# Nanobody variants against a GntR family regulator

The target is a GntR family transcriptional regulator from Bacillota, possibly just one domain of it.

Target sequence: MEILISYQSKDPIYIQIVSQIKKLVLDGKLKHGDSIPAMRSLAKDLNVSVITVQKAYEILRDEGFLNTVVGKGTFVEMPEMHDLKINQKANLITKIDETIKFAYINGFNSDEFLDLVNLQVKLFDDMRKEK

Starting nanobody, numbered sequentially rather than by an antibody scheme: EVQLVESGGGLVQPGGSLRLSCAASGFTFSKYDMAWFRQAPGKEREFVAESIGGDSINYGASVVGRFTMSRDDSKNTVYLQMNSLRAEDTAVYYCAAYRVIGDDGLELYWGQGTLVTVSS

The predicted pose of the binder on its target:
Amino acid sequence: MEILISYQSKDPIYIQIVSQIKKLVLDGKLKHGDSIPAMRSLAKDLNVSVITVQKAYEILRDEGFLNTVVGKGTFVEMPEMHDLKINQKANLITKIDETIKFAYINGFNSDEFLDLVNLQVKLFDDMRKEK
Amino acid sequence: EVQLVESGGGLVQPGGSLRLSCAASGFTFSKYDMAWFRQAPGKEREFVAESIGGDSINYGASVVGRFTMSRDDSKNTVYLQMNSLRAEDTAVYYCAAYRVIGDDGLELYWGQGTLVTVSS
């Protein structure tokens, strides 16, 4: 398992770990049921604190990408499409909140924002159908 | 009651040195791993150094070669010797004590922090 830590990135180290493990799972490089290194082992390999790795593993478990079996360790889990969608809902809400804040700061009201959202969804859907 | 009390912070010029101490009480010190973290204004807490079981010490990439962590179990104290200090080392420095519980759990305590200011 290859994880590359950037100290030049704006993302916290634990976010970098979360993002890269999720990518490995979604790309199929980590498969359902694969064993994940113990927190101490990964912390040593990455030259980061166990505290940082634990935070990353906790997030990955909460999002359904890891499962811990008492006495056996931590394993890759590939949630069903429905469960994956549920786990990503909070992330989507956060992105929507950021976009709403940008719109209001720049003088768009709620009706104007919703009209833009509807238009952009329709345009995006139309582009997909043409291909 | 678990307490971690950092001391030794202060104002220092670039290129200077400081030694931080963290006195621990309220738990069996030898059963816990110890770490130093720091937090600059407007940034997330950043890993500085970690003493695992008294056998090995890991350093953050930004401080390796300049900072030295040590642990004295007889005094329930960890130290951070900071040399060749730079302006970017300015932060509140936090001591942490933790124990891994099972495969994925952590019992974790933080100190109140001590301010280090590196300014010309």
């Amino acid at each position: 398992m290859e994880i590359l830590i950037s100290y030049q990135s704006k993302d916290p180290i634990y976010i970098q770990i979360v993002s890269q493990i999720k990518k490995l799972v979604l790309d199929g490089k980590l498969k359902h049921g694969d064993s994940i290194p113990a927190m101490r082992s990964l912390a040593k390999d990455l030259n980061v604190s166990v505290i940082t790795v634990q935070k990353a593993y906790e997030i990955l478990r909460d999002e359904g990408f890891l499962n811990t079996v008492v006495g056996k360790g931590t394993f890759v889990e590939m949630p069903e499409m429905h469960d994956l969608k549920i786990n990503q809902k909070a992330n989507l809400i956060t992105k929507i909140d950021e976009t709403i804040k940008f719109a209001y700061i720049n003088g768009f009201n709620s009706d104007e924002f919703l009209d833009l959202v509807n238009l952009q969804v329709k345009l995006f859907d139309d582009m997909r159908k043409e291909k | 009651e678990v307490q971690l009390v950092e001391s030794g912070g202060g104002l220092v010029q670039p290129g200077g040195s400081l030694r931080l101490s963290c006195a621990a009480s309220g738990f069996t010190f030898s059963k816990y791993d110890m770490a130093w973290f720091r937090q600059a204004p407007g940034k997330e807490r950043e890993f500085v150094a970690e003493s695992i079981g008294g056998d090995s010490i890991n350093y953050g990439a930004s401080v390796v070669g300049r900072f030295t962590m040590s642990r004295d179990d007889s005094k329930n104290t960890v130290y951070l010797q900071m040399n060749s200090l730079r302006a970017e080392d300015t932060a509140v420095y936090y001591c942490a004590a933790y124990r891994v519980i099972g495969d994925d759990g952590l019992e974790l305590y933080w100190g109140q922090g001590t301010l280090v200011t590196v300014s010309s």

All structures and binding effects described here are computed predictions, and none has been measured in a laboratory.

## The CDR3 loop

Does the Leu108Ala variant bind the target less well than its parent, the best design so far? Yes, it is predicted to bind less well. The binder's Leu108, in CDR3, rests against Ile51 on a target helix. With alanine, the model cannot place the nanobody reliably, so new contacts are unknown. A methyl group is probably too short to cover the hydrophobic isoleucine.

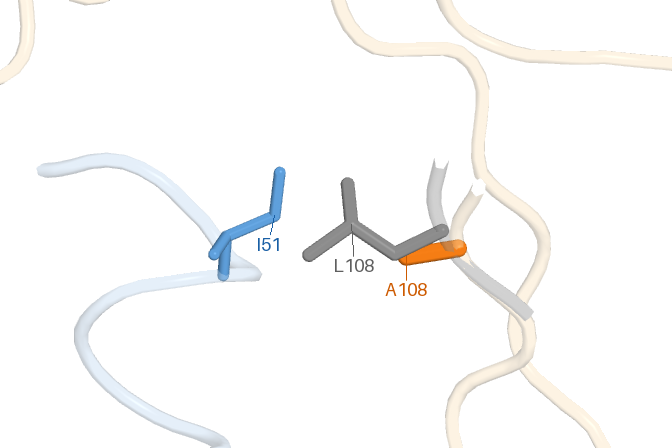
Leu108Ala beside the target's Ile51, with the old side chain in gray, the new one in orange and target residues in blue. The close-ups each come from a single predicted structure, whose polar contacts are dashed; only those that persist from model to model count as bonds in the text.

Is predicted binding stronger or weaker with Leu106Asn? Weaker. The binder's Leu106, also in CDR3, lies against the target's Ile51 and Gln54, and the variant has no dependable binding geometry. Asparagine is close to leucine in size but polar, which suggests that this spot needs a nonpolar surface.

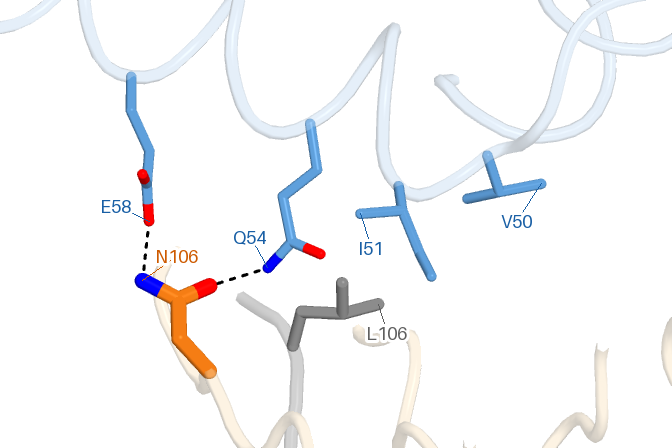
Leu106Asn with the target's Val50, Ile51, Gln54 and Glu58.

Would Asp104Glu make the nanobody bind any differently? No, the prediction is essentially unchanged. The binder's Asp104 forms a salt bridge with the target's Arg61, touches and hydrogen-bonds to Thr68, and bonds through its own backbone to Gln54. The longer glutamate gives up the salt bridge and those hydrogen bonds, but still touches Thr68 and both contacts and hydrogen-bonds to Thr74. The exchange appears roughly even, and the parent stays.

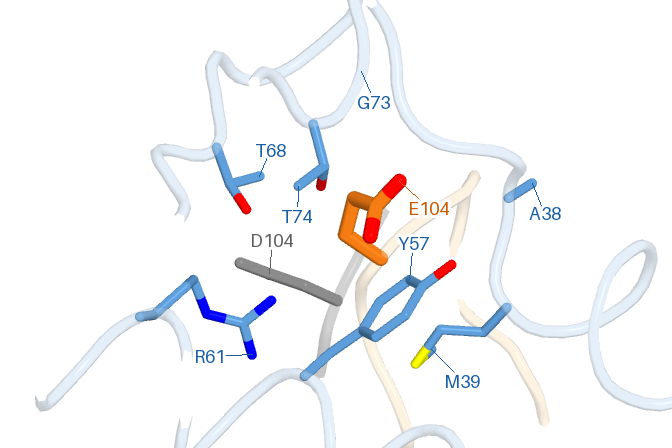
Asp104Glu among the target's Met39, Tyr57, Arg61, Thr68 and Thr74.

Is Asp104Asn good or bad for binding? Neither, according to the model. The neutral amide trades aspartate's contacts for hydrogen bonds to the target's Thr74 and the backbone of Met39. It also settles against Met39, while the binder's Val100 loses touch with that residue. The charge seems dispensable in this parent, though removing it gains nothing.

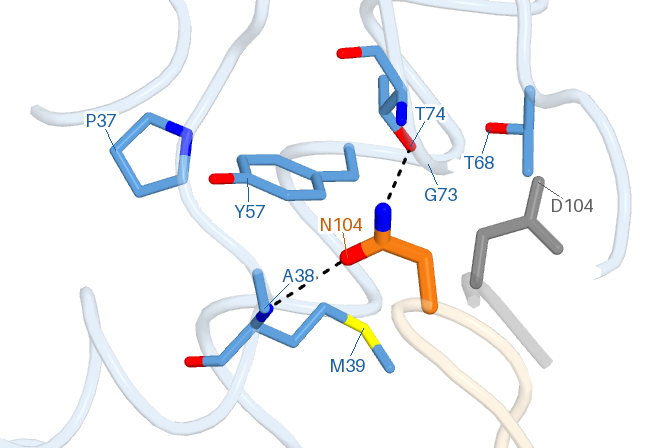
Asp104Asn near the target's Met39, Tyr57, Thr68 and Thr74.

## CDR1 and CDR3

Is complex formation favored or disfavored by Asp33Trp? It is strongly disfavored in the prediction. The binder's Asp33, in CDR1, makes a salt bridge with the target's Arg40. Tryptophan removes the negative charge and adds a bulky ring, and no trustworthy complex emerges. Lost charge pairing, crowding or both could be responsible.

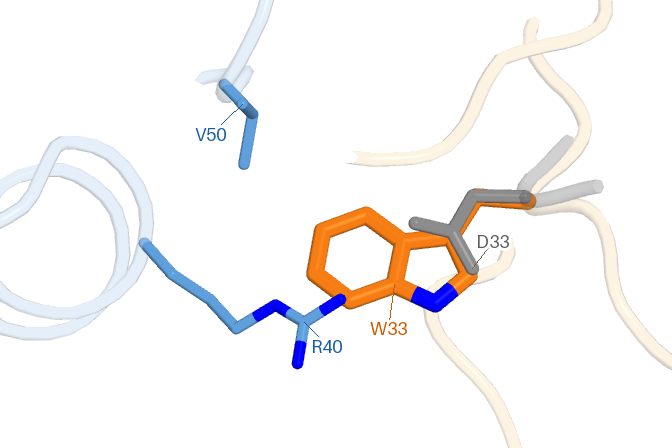
Asp33Trp beside the target's Arg40 and Val50.

Does the Asp104Gln variant bind less well than the parent? No, it is expected to bind about as well. In place of aspartate's links to the target's Gln54, Arg61 and Thr68, glutamine hydrogen-bonds to the backbone of Pro37 and leans on Tyr57 and Thr74. The binder's Val100 again loses Met39. This part of the target seems to offer alternative partners to a polar side chain, and the parent keeps its aspartate.

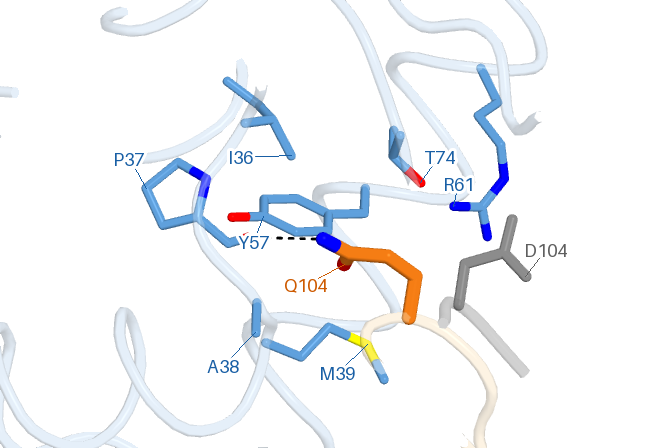
Asp104Gln among the target's Pro37, Met39, Tyr57, Arg61 and Thr74.

With Ala96Arg and Asp104Thr together, is binding stronger or weaker? Much weaker, by prediction. The binder's Ala96, at the base of CDR3, only grazes the target's Ile51, while Asp104 holds the polar contacts around Arg61. The variant's placement is too uncertain to read. A long, charged arginine may fit poorly beside Ile51, and threonine cannot form aspartate's salt bridge, but neither replacement is tested alone.

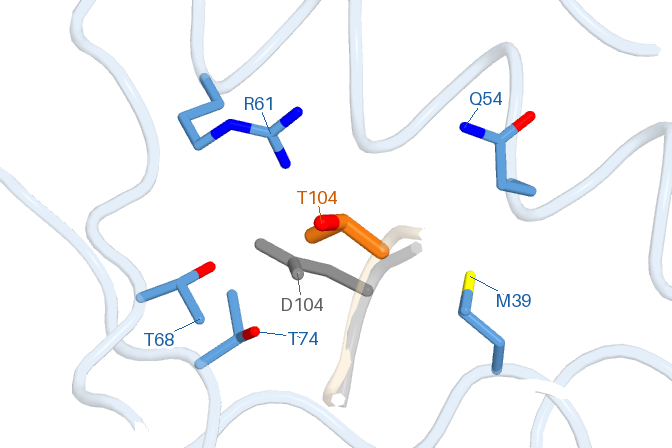
Asp104Thr, from the variant also carrying Ala96Arg, with the target's Met39, Gln54, Arg61, Thr68 and Thr74.

Would Leu106Gly change how the nanobody binds? Yes, modelled binding is far weaker. Glycine removes the side chain that meets the target's Ile51 and Gln54, and the model finds no convincing arrangement. As with asparagine, the likely cost is lost hydrophobic contact, perhaps compounded here by a floppier loop.

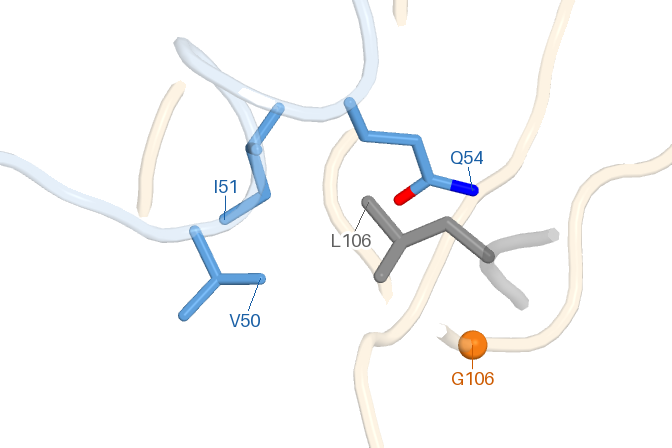
Leu106Gly beside the target's Val50, Ile51 and Gln54.

Is Asp103Pro good or bad for binding? Good, in the prediction, and this variant becomes the parent. The binder's Asp103, in CDR3, touches the target's Gly73 and hydrogen-bonds to its backbone. Proline loses that bond but lies against both Gly73 and Thr68, on the target's strands. The added contact, a stiffer loop or the removal of a charge may outweigh the lost bond.

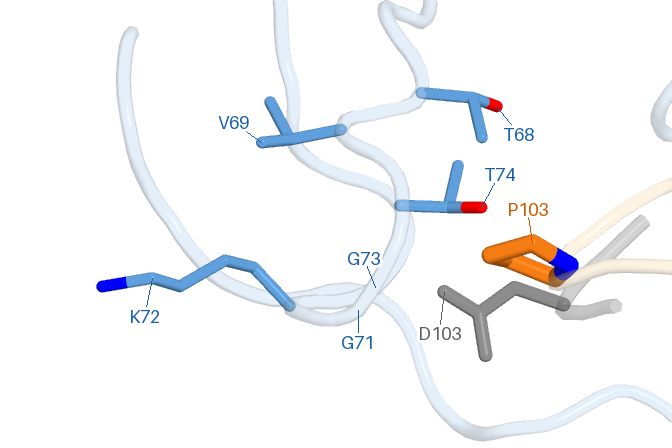
Asp103Pro near the target's Thr68, Val69, Gly71, Lys72, Gly73 and Thr74.

## CDR2 and CDR3

Does Glu50Leu favor or disfavor the complex? The calculation disfavors it heavily. The binder's Glu50, in CDR2, sits against the target's Ser49 and Val50, hydrogen-bonding to the serine and to the valine's backbone. The leucine variant cannot be positioned with confidence. Leucine's side chain makes no hydrogen bonds, so it would probably cover these polar groups without satisfying them.

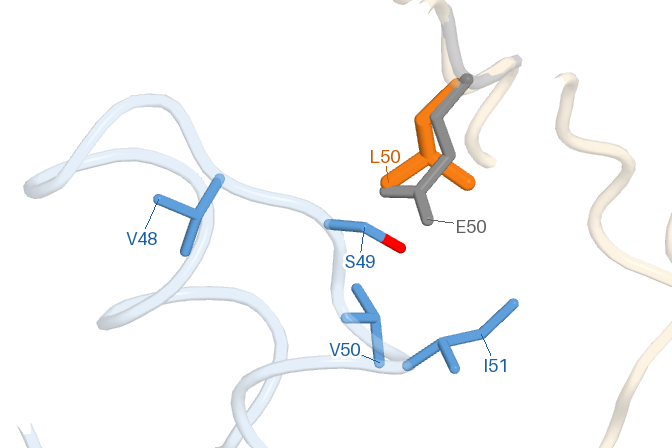
Glu50Leu, laid onto the parent's pose, with the target's Val48, Ser49, Val50 and Ile51.

Does the variant with Val100Ile and Pro103His bind less well than the parent? No, it is predicted to bind better, and both CDR3 replacements carry forward. In this parent, Val100 touches the target's Met39 and Arg40. Isoleucine keeps these and, being one carbon larger, also reaches Val50. At binder position 103, histidine retains Gly73, exchanges Thr68 for Ile36 and Thr74, and hydrogen-bonds to Thr74. Fuller hydrophobic packing and a ring with polar atoms could each help, but the gain belongs to the pair.

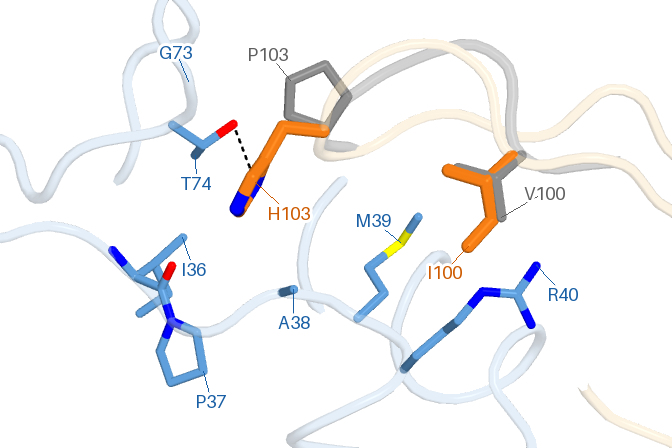
Val100Ile and Pro103His with the target's Ile36, Met39, Arg40, Gly73 and Thr74.

Is binding stronger or weaker after Tyr98Pro? It is computed to be much weaker. The binder's Tyr98, in CDR3, covers the target's Val50 and Ile51. Proline still touches both, but the nanobody shifts. Its Asp33 abandons the salt bridge with Arg40 for Ser49 and Val50, bonding to the valine's backbone, and its framework residues Phe37 and Phe47 lose Ser49. Tyrosine's bulk, or a backbone shape that proline cannot adopt, probably keeps the neighboring contacts aligned.

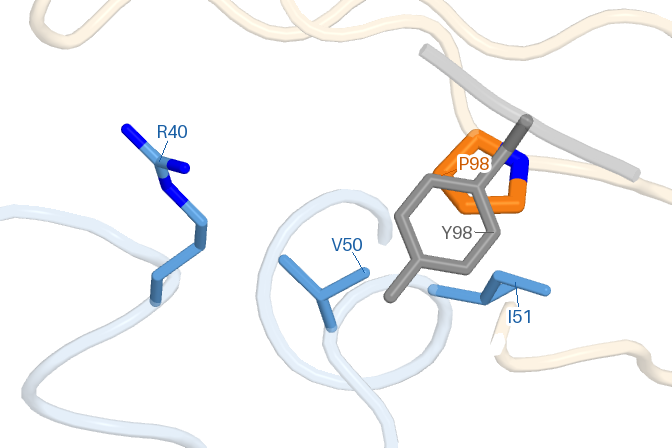
Tyr98Pro beside the target's Arg40, Val50 and Ile51.

Would Asp104Asn make any difference to the present parent? Yes, this time predicted binding is weaker. Aspartate retains its earlier partners and now also touches the target's Tyr57. Asparagine contacts Met39 and Tyr57 and hydrogen-bonds to Arg61, Thr68 and Thr74, but lacks the salt bridge and the backbone bond to Gln54. Those were also lost when this replacement was neutral, so the contacts alone do not explain the difference. The changed neighbors at binder positions 100 and 103 may make the loop less accommodating.

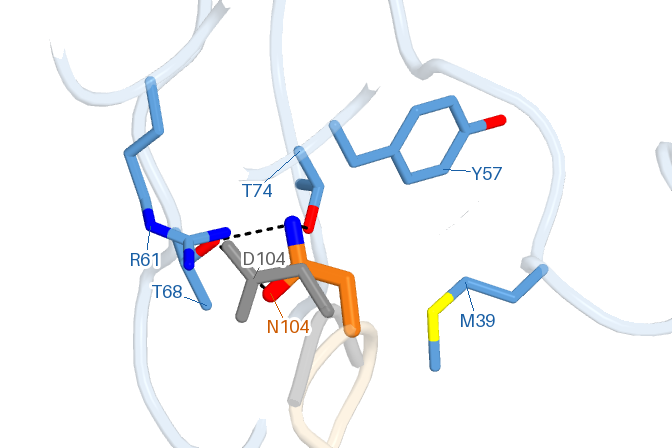
Asp104Asn among the target's Met39, Tyr57, Arg61, Thr68 and Thr74.

Are Tyr98Ser and Leu106Thr together good or bad for binding? Very bad, the model predicts. Both original side chains meet the target's Ile51, with Tyr98 also covering Val50 and Leu106 also touching Gln54. No reliable complex is found with the smaller, hydroxyl-bearing residues. They probably leave the hydrophobic patch poorly covered, although their separate effects are unknown.

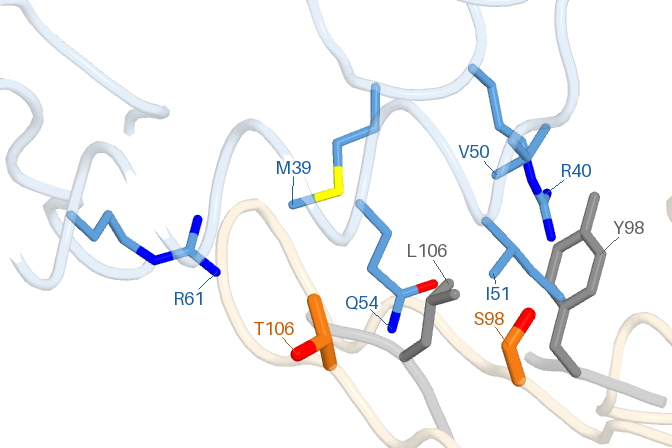
Tyr98Ser and Leu106Thr with the target's Met39, Arg40, Val50, Ile51, Gln54 and Arg61.

Is complex formation favored or disfavored by Asn58Ile? It is predicted to be favored, making this variant the new parent. The binder's Asn58, in CDR2, only brushes Asn47 in a target loop. Isoleucine nestles against both Asn47 and Val48, and the binder's Ile52 gains contact with the target's Lys44. A branched nonpolar side chain seems to fill this loosely occupied spot better than an amide does.

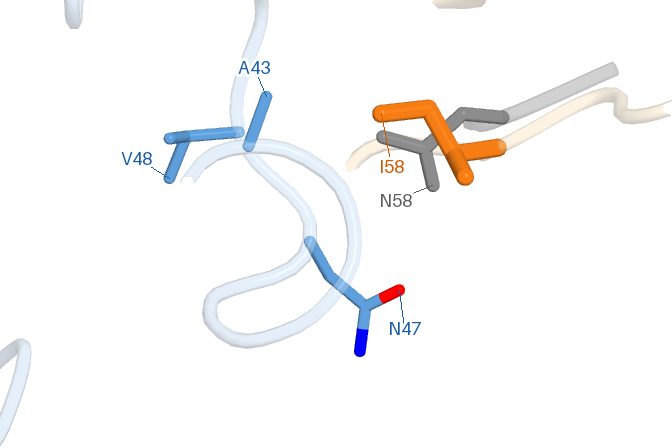
Asn58Ile beside the target's Ala43, Asn47 and Val48.

Does the Leu106Ser variant bind less well than the parent? Yes, far less well in the prediction. Serine is too short to reproduce leucine's contact with the target's Ile51 and Gln54, and the nanobody's position becomes uncertain. Every replacement tried here is smaller or more polar than leucine, and all the resulting variants fare worse, pointing to a need for hydrophobic bulk.

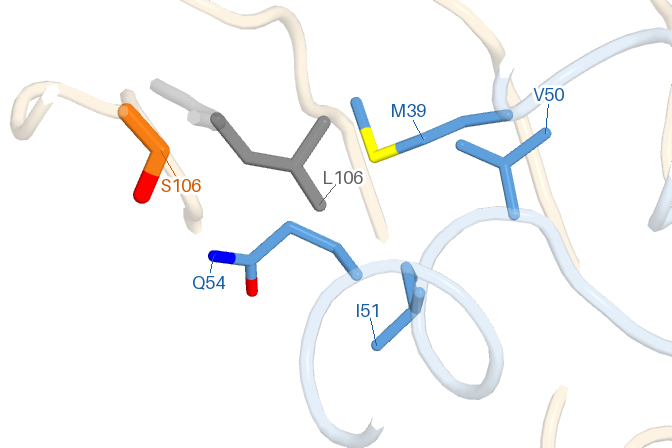
Leu106Ser, laid onto the parent's pose, with the target's Met39, Val50, Ile51 and Gln54.

## The interface as a whole

The best design carries Asn58Ile, Val100Ile and Asp103His, the last reached by way of proline. It is predicted to bind far better than the starting nanobody, with moderate confidence in the modelled interface.

Its sequence is: EVQLVESGGGLVQPGGSLRLSCAASGFTFSKYDMAWFRQAPGKEREFVAESIGGDSIIYGASVVGRFTMSRDDSKNTVYLQMNSLRAEDTAVYYCAAYRIIGHDGLELYWGQGTLVTVSS

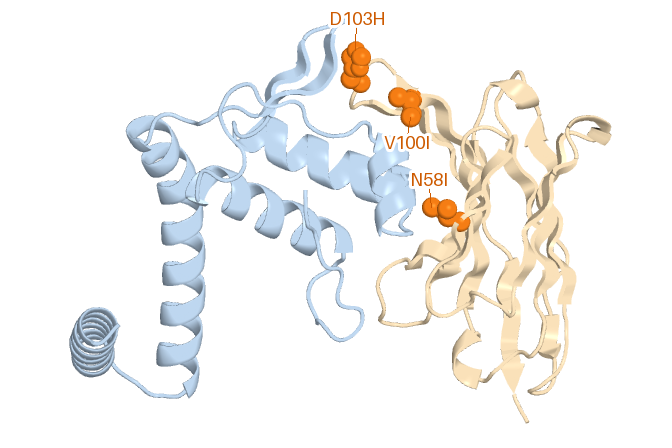
The whole final complex, with the target in pale blue, the binder in pale orange and side chains that differ from the start as orange spheres.

The predictions favor large hydrophobic side chains over the target's Val50 and Ile51. The binder's Tyr98, Leu106 and Leu108 supply them, alongside the untested framework residues Phe37 and Trp110. Nearby, the favored design has isoleucine at position 58, against the target's Asn47 and Val48, and at position 100, against Met39, Arg40 and Val50.

Around this patch, the predictions favor keeping the binder's acidic residues: Asp33 for the target's Arg40, Glu50 for Ser49 and the Val50 backbone, and Asp104 for Arg61 and Thr68. Position 104 accepts glutamate or an amide in the starting loop, but prefers aspartate to asparagine in the altered one. At position 103, the better designs have an uncharged or weakly basic ring by the target's Gly73. Histidine's individual contribution is unresolved, and in the final model it touches Thr68 and Gly73 without the bond to Thr74.

The predictions argue against smaller or more polar residues at binder position 106, alanine at 108, proline at 98, and hydrophobic replacements for Asp33 or Glu50.